The target is the ESX secretion-associated protein EspG from Pseudonocardiaceae. The site combines a set of strands with neighboring helices and loops, and the binder is a 116-residue nanobody (VHH).

Target sequence: MVATLTEVEFDLTWEALGLGERPYPIDVPSFGTTTAEREELRIGVIGSLTAKNLHDGRELDRELEDHLVLLARNDFSLDGLLSVGVPLRVLGVGQGSRSALAVQAGGEVRVGAAGPGGVVAEVAGMLPEVPAGPGNPVTLPKRVFHDAIDAYAAGGFANLEHALNRGGVSGRDLRTVTTLVESARSGGGQVAANAVDRVGRRTRTPVLNWFDTSAGRYLVLTSPQPDGSDWLTIGPVDPQRLAGRIRDLVDGVRA

Starting nanobody: QLQLVESGGGLVQAGGSMRLSCAASGTIFAFEMGWHRQAPGKQRELVAKIWATSTDYDDSVKGRFTISRDNTKNTVYLQMNSLKVEDTAVYYCAAFGFFFPVEFYWGQGTQVTVSS

A model of the two together, with the target as the first chain:
């Protein structure tokens, strides 16, 4: 079953279950500013959930409660911020054979079990089929890229070019980066995987990031260097390779 | 944290025009800015977006709506012409950053009601 909750329903239900902090990346406000206002909202939420067959007036639906508990406490998760025509905030979680998936879009949070393919398949399946973009990978220092984006924001294309050139990016690589920065976006996103280790600490992988242009999809990878700096590689990626990298993130954090 | 505040909504006759504004609390140049709308009982849908010099529009509004921005005022506009009853919705301003980290920001929305 997939339950569709308004933001106010999610907020009050999460609090009523005592689940603590809202689970990143789900982003709902705390509705109401006084205890009296929150109590009025809580009563209203019970009513609206009852109309949805998600509450019986006394207790929340058991399946929904189990999914919300799993979103709060789990062995592993995959968090995502996806722009797939609309912005999605996605959290897939697992513990043993149990799984849950939350998707926030358009002022609503949908909560249910992950399908038979599991959390990774469900998240990867939300991505449109965008082919790999043309061209070859480009590698540059992360700081140079960030400085160039700031320069672009301040003074447009000429400042972008100048900042990249000052950072040692020239010739074909300069043209590649400037073209990608100025390309129209059709989508993009980031994901990271999380898991609990043997001593109970929760760790999160580096972010896997991509963006879609009219010419195709590009992956952004960060590579630490021996001197403590980071470098970026920006290069084409097809849907199968991106799904595989998402799988690798989850498999890697669980190992 | 970027704050987005929409204005300019209200009641308008079919065939009329309206201009929505979205004021940002900070620099918008590095964001893909957009307008989305949500009619009662429907999912929120993209209306128009702008990145650098590129614009894109939903087919239902092409030729009638124009997105633009003023980076010096950190403001995005939606000029809506030849309005139809089916354009009635809450219109939301959005900002999406795709470059480390990915960021999503939404305004509170402004109601547009088109009467026949």
């Amino acid at each position: 079953m997939v339950a569709t909750l308004t933001e106010v329903e999610f907020d009050l239900t999460w609090e009523a279950l005592g689940l603590g902090e809202r689970p990143y990346p789900i982003d709902v406000p705390s509705f109401g500013t006084t205890t009296a206002e929150r109590e009025e909202l809580r009563i209203g939420v019970i009513g609206s959930l009852t109309a949805k067959n998600l509450h019986d007036g006394r207790e929340l639906d058991r399946e929904l409660e189990d999914h919300l508990v799993l979103l709060a406490r789990n062995d592993f998760s995959l968090d995502g911020l996806l722009s797939v025509g609309v912005p999605l905030r996605v959290l897939g979680v697992g513990q043993g054979s149990r799984s849950a998936l939350a998707v926030q879009a358009g002022g609503e949070v949908r909560v249910g079990a992950a399908g038979p393919g599991g959390v990774v398949a469900e998240v990867a399946g939300m991505l449109p089929e965008v082919p790999a973009g043309p061209g070859n990978p480009v590698t540059l220092p992360k700081r140079v890229f960030h400085d160039a984006i700031d320069a672009y924001a301040a003074g447009g294309f000429a400042n972008l070019e100048h900042a990249l050139n000052r950072g040692g990016v020239s010739g074909r690589d300069l043209r590649t980066v400037t073209t990608l920065v100025e390309s129209a976006r059709s989508g993009g996103g980031q994901v990271a995987a999380n898991a609990v280790d043997r001593v109970g600490r929760r760790t999160r992988t580096p972010v896997l990031n991509w963006f879609d242009t009219s010419a195709g999809r590009y992956l952004v990878l960060t590579s630490p260097q021996p001197d403590g700096s980071d470098w970026l590689t920006i290069g084409p990626v097809d849907p199968q390779r991106l799904a595989g990298r998402i799988r690798d993130l989850v498999d890697g954090v669980r190992a | 944290q970027l704050q987005l505040v929409e204005s300019g909504g209200g009641l308008v006759q079919a065939g009329g025009s309206m201009r929505l504004s979205c004021a940002a609390s900070g620099t918008i140049f590095a964001f893909e800015m957009g307008w989305h709308r949500q009619a009662p009982g429907k999912q929120r849908e993209l209306v128009a977006k702008i990145w650098a010099t590129s614009t894109d529009y939903d087919d239902s509004v092409k030729g009638r709506f124009t997105i633009s921005r003023d980076n010096t005022k950190n403001t995005v506009y939606l000029q809506m012409n030849s309005l139809k009853v089916e354009d009635t919705a809450v219109y939301y301003c959005a900002a999406f950053g795709f470059f480390f980290p990915v960021e999503f920001y939404w305004g509170q929305g402004t109601q547009v009601t088109v009467s026949s």

All structures and outcomes here come from computation, with nothing measured at the bench. Numbering runs sequentially along each chain, without an antibody scheme. Each round is compared with the baseline, meaning the best design so far.

## Round 1: Lys49Tyr and Val102Leu

In CDR2, Lys49 hydrogen-bonds to the backbone of target Arg185. In CDR3, Val102 rests against target Leu81, Gly189 and Gln190, with a backbone hydrogen bond to that glutamine. Changing both makes predicted binding far weaker. The variant cannot be placed reliably on the target, and neither change can be blamed alone.

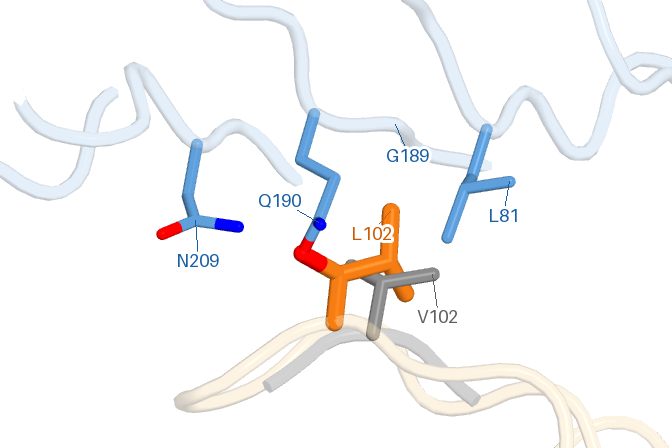
Val102Leu near target Leu81, Gly189 and Gln190, with the old side chain gray, the new one orange and target residues blue. Dashes in these pictures mark polar contacts in a single prediction; the text follows the consensus of the predictions, so the two can differ.

## Round 2: Phe104Arg

Phe104 in CDR3 lies against target Leu81, Leu82 and Pro87. With arginine there, predicted binding is much weaker, and no dependable pose emerges. A flexible, charged side chain is probably a poor substitute for a ring on this hydrophobic patch.

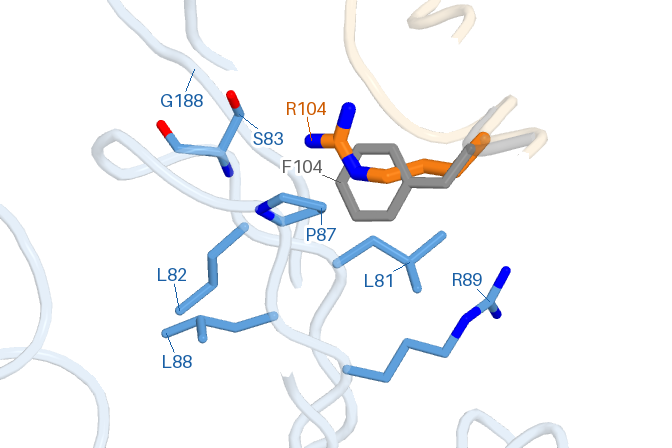
Phe104Arg laid onto the earlier design's pose, beside target Leu81, Leu82, Pro87 and Arg89.

## Round 3: Phe99Glu

The CDR3 residue Phe99 contacts target Phe145, Ile149 and Arg185. Predicted binding is essentially unchanged, and the baseline keeps phenylalanine. The glutamate forms a salt bridge with target Arg185 and touches Phe211, so a charge pair may make up for the lost hydrophobic contact.

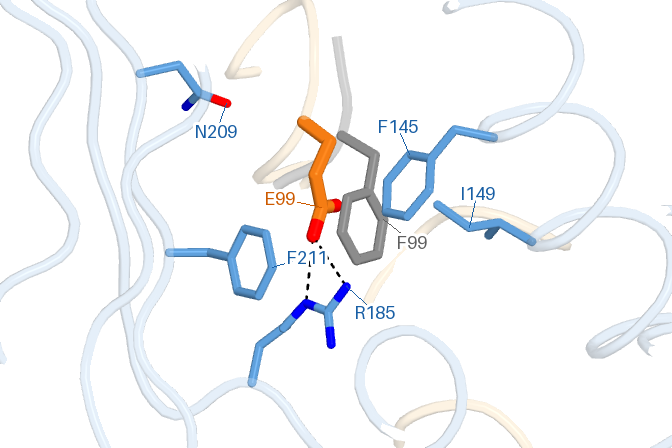
Phe99Glu among target Phe145, Ile149, Arg185 and Phe211.

## Round 4: Phe98Ser

Next door, Phe98 covers target Ser83, Arg185, Gly187 and Gly188. The change weakens predicted binding. Serine makes no lasting contact, likely because it is too short to reach a surface where the target's glycines offer no side chains to meet it.

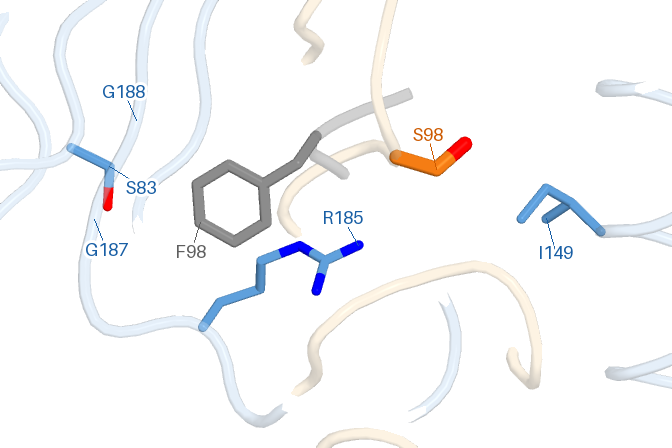
Phe98Ser with target Ser83, Arg185, Gly187 and Gly188.

## Round 5: Lys49His and Val102His

Histidines replace both the lysine bonded to the backbone of target Arg185 and the valine against target Leu81, Gly189 and Gln190. The result is far weaker predicted binding, with no trustworthy pose. Histidine may lack lysine's reach or be too bulky and polar for valine's spot, but the effects cannot be separated.

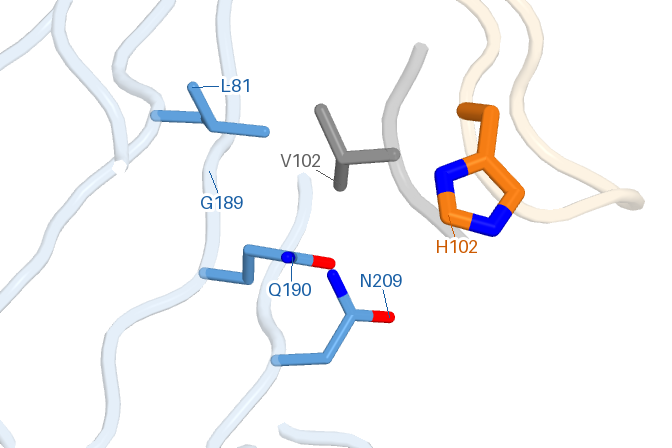
Val102His overlaid on the earlier design's pose, near target Leu81, Gly189 and Gln190.

## Round 6: Phe100Trp

Phe100 in CDR3 sits against target Asn209, Val220 and Leu232. Predicted binding comes out weaker with tryptophan. The modelled placement is uncertain, so crowding by the larger ring is only a plausible guess.

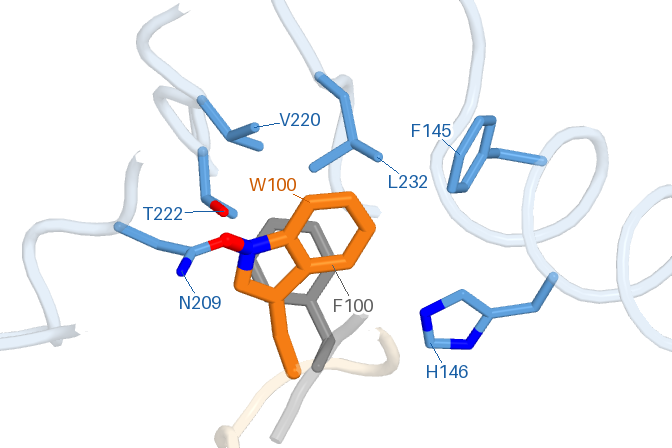
Phe100Trp beside target Phe145, Asn209, Val220 and Leu232.

## Round 7: Phe98Asp

This time aspartate replaces the binder's ring over target Ser83, Arg185, Gly187 and Gly188. Predicted binding is weaker, and the starting design remains the baseline. There is no reliable pose to inspect, but the nearby arginine apparently does not compensate for putting a short acid in place of a broad ring.

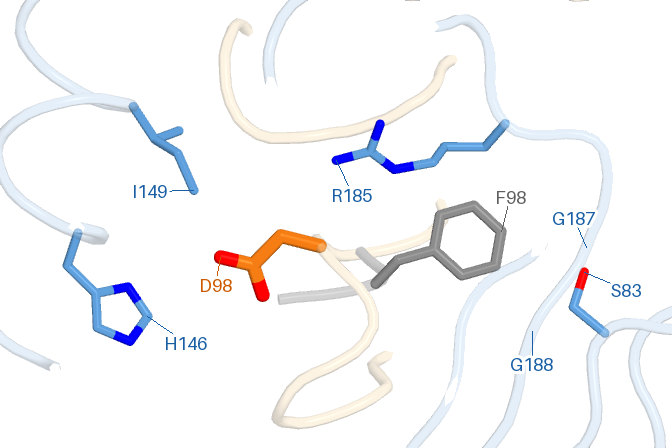
Phe98Asp near target Ser83, Arg185, Gly187 and Gly188.

## Round 8: Ala30Asn

Ala30 in CDR1 only grazes Ile149 and Ala153 on a target helix. Asparagine gives stronger predicted binding, and this variant becomes the baseline. Asn30 hydrogen-bonds to target Asp150, suggesting that the longer, polar side chain reaches a partner alanine cannot use. Elsewhere, binder Ser54 and Phe98 lose touch with target Ala184 and Gly188, respectively.

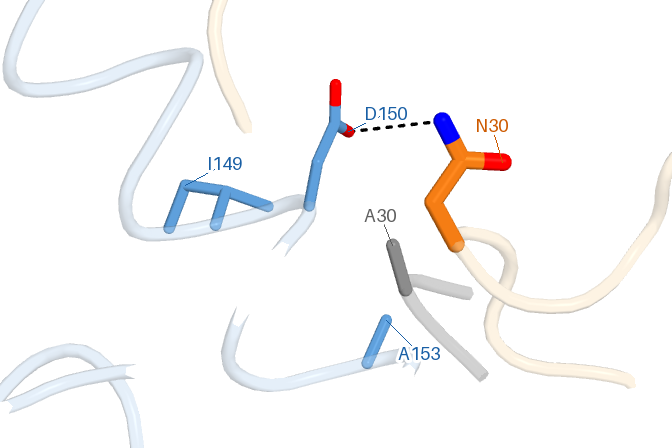
Ala30Asn with target Ile149, Asp150 and Ala153.

## Round 9: Asn30Val and Pro101Asp

Binder Asn30 holds that bond to target Asp150, while Pro101 in CDR3 just brushes target Gln190. Together the changes weaken predicted binding, so neither is kept. Val30 leans on target Ala153, and Asp101 stays as peripheral as the proline. Losing the hydrogen bond could be the cost, as could losing proline's restraint on the loop.

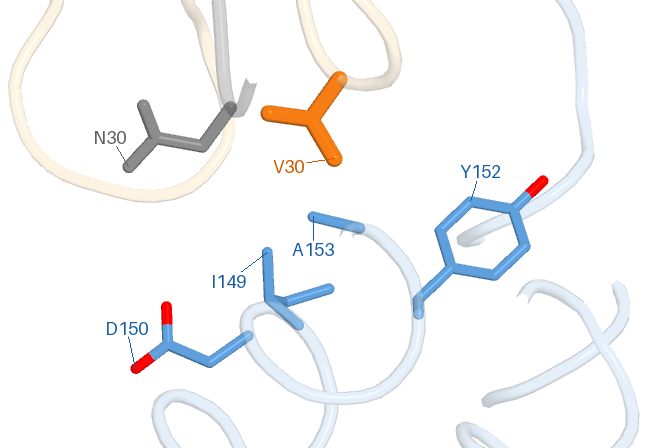
Asn30Val beside target Ile149, Asp150, Tyr152 and Ala153.

## Round 10: Phe96Leu and Phe98Tyr

In the baseline's CDR3, Phe96 touches target Pro87, and Phe98 now contacts only target Ser83. Predicted binding is stronger for the pair, and both carry forward.

Leu96 keeps the proline contact. Tyr98 hydrogen-bonds to target Ser83, lies across Ser83, Arg185, Gly187 and Gly188, and bonds through its backbone to target Asn209. Keeping the ring while adding a hydroxyl is an attractive explanation, though the leucine may contribute too.

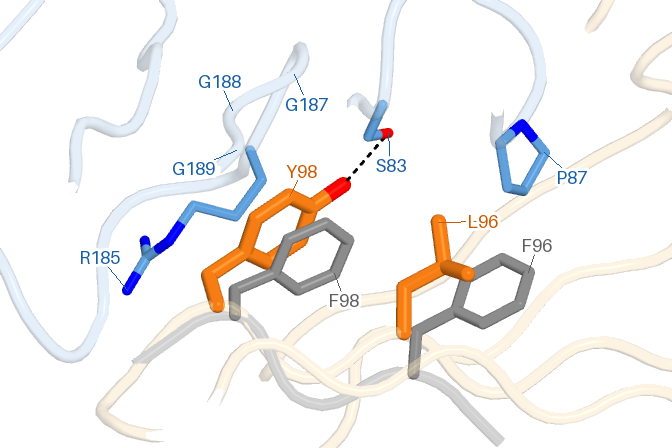
Phe98Tyr and Phe96Leu with target Ser83, Pro87, Arg185, Gly187 and Gly188.

## Round 11: Phe100Leu

Binder Phe100 now meets target Lys142, Asn209, Val220 and Leu232. Leucine leaves predicted binding about level and is not adopted. It keeps the same partners, except that target Val207 replaces Lys142. This spot seems to need a moderately sized hydrophobic group, aromatic or otherwise.

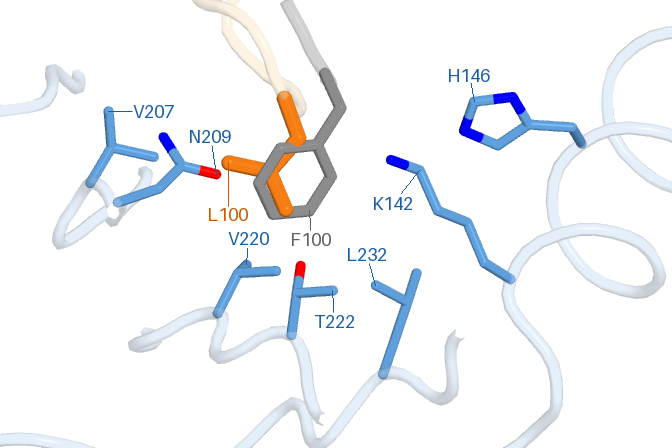
Phe100Leu among target Lys142, Val207, Asn209, Val220 and Leu232.

## Round 12: Lys49Tyr

Binder Lys49, still bonded to the backbone of target Arg185, now changes alone. Weaker predicted binding follows, so lysine stays. Tyr49 rests on target Ala184 without making that bond, and although binder Glu32 picks up a bond to the same backbone, the exchange seems unfavorable. The larger drop in round 1 hints that Val102Leu has its own cost, though the baselines differ.

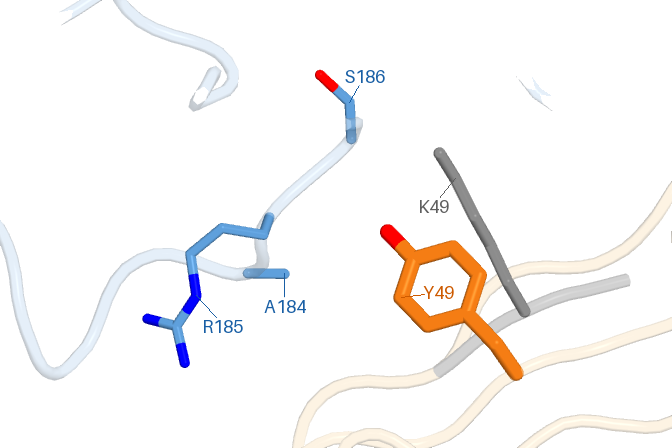
Lys49Tyr next to target Ala184, Arg185 and Ser186.

## Round 13: Phe29Ala and Tyr98Ser

Phe29 in CDR1 sits on target Tyr152 and Ala153, while Tyr98 bonds to target Ser83 and covers the glycine stretch. Without these rings, predicted binding is weaker, and the baseline stands. Ala29 hardly reaches target Ala153, and Ser98 makes only a backbone hydrogen bond to target Arg185. Lost packing at either position could be responsible, despite some new hydrogen bonds elsewhere.

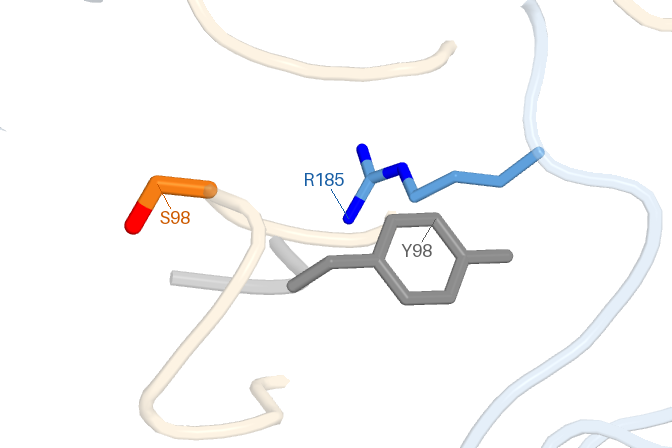
Tyr98Ser near target Arg185, with the old binder laid onto the new pose.

## Round 14: Tyr98Ser and Phe100Leu

The same tyrosine is replaced along with binder Phe100, which contacts target Lys142, Asn209, Val220 and Leu232. Predicted binding becomes far weaker, and both changes are dropped. Ser98 merely skims target Asn209, while Leu100 retains only target Asn209 and Leu232. Since Phe100Leu alone is neutral on this baseline, losing the tyrosine is the likely main cause, perhaps compounded by a smaller neighbor.

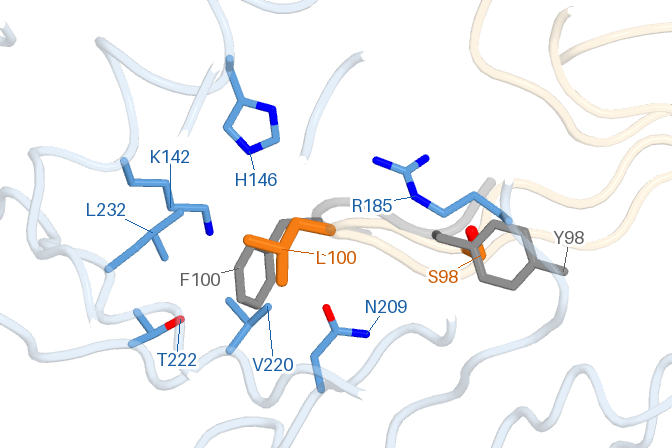
Phe100Leu and Tyr98Ser with target Arg185, Asn209, Val220 and Leu232.

## Round 15: Ala52Lys and Leu96Ile

Ala52 in CDR2 makes only glancing contact with target Tyr152, and binder Leu96 rests on target Pro87. This pair strengthens predicted binding and is kept.

Lys52 hydrogen-bonds to target Tyr152 and forms a salt bridge with Glu182, whereas Ile96 only brushes target Ser83. The interface also shifts: binder Phe100 gains a backbone bond to target His146, while binder Lys49 and Trp51 lose their bonds to the backbones of target Arg185 and Val181. The new lysine's reach and charge plausibly explain the gain, but neither change is tested alone.

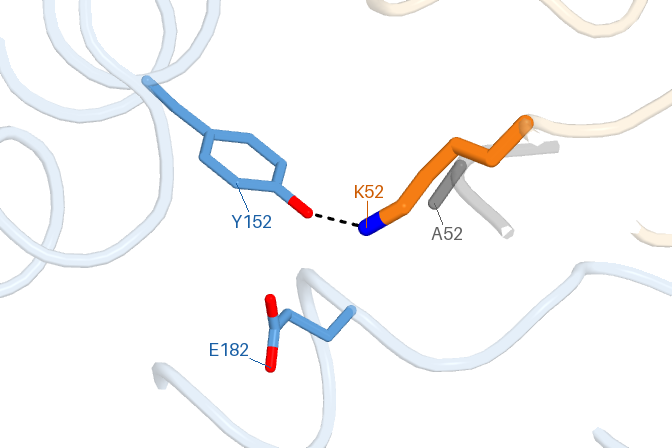
Ala52Lys with target Tyr152 and Glu182.

## The overall picture

The round 15 variant ranks highest, with far stronger predicted binding than the start. It differs by Ala30Asn, Ala52Lys, Phe96Ile and Phe98Tyr.

Final nanobody: QLQLVESGGGLVQAGGSMRLSCAASGTIFNFEMGWHRQAPGKQRELVAKIWKTSTDYDDSVKGRFTISRDNTKNTVYLQMNSLKVEDTAVYYCAAIGYFFPVEFYWGQGTQVTVSS

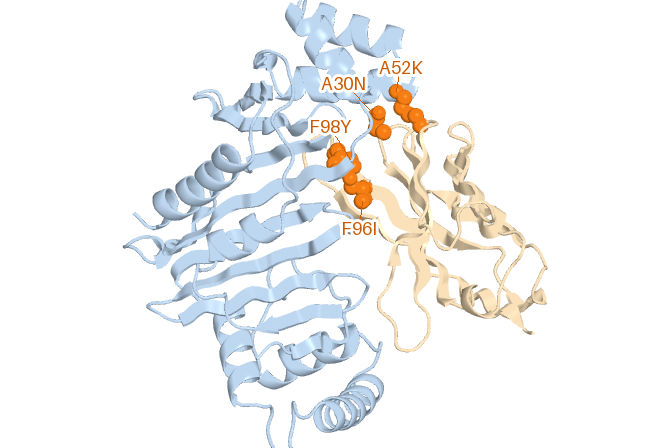
The whole final complex, with the target pale blue, the binder pale orange and side chains that differ from the start as orange spheres.

The predictions favor a largely hydrophobic CDR3 spread over the target's strands and adjoining helices. Binder position 98 wants an aromatic ring over target Gly187 and Gly188, with tyrosine also able to bond to Ser83. Position 100 accepts phenylalanine or leucine, and Phe104 suits the patch around target Leu81 and Pro87. Val102 is worth keeping, although it is never changed alone. Position 99 is more forgiving, taking either phenylalanine or a glutamate that pairs with target Arg185.

Around that core, the predictions favor polar side chains that reach a specific partner: binder Asn30 near target Ile149 and Asp150, and probably Lys52 toward target Tyr152 and Glu182. They argue against short polar residues at binder position 98, tryptophan at 100, arginine at 104 and tyrosine at 49.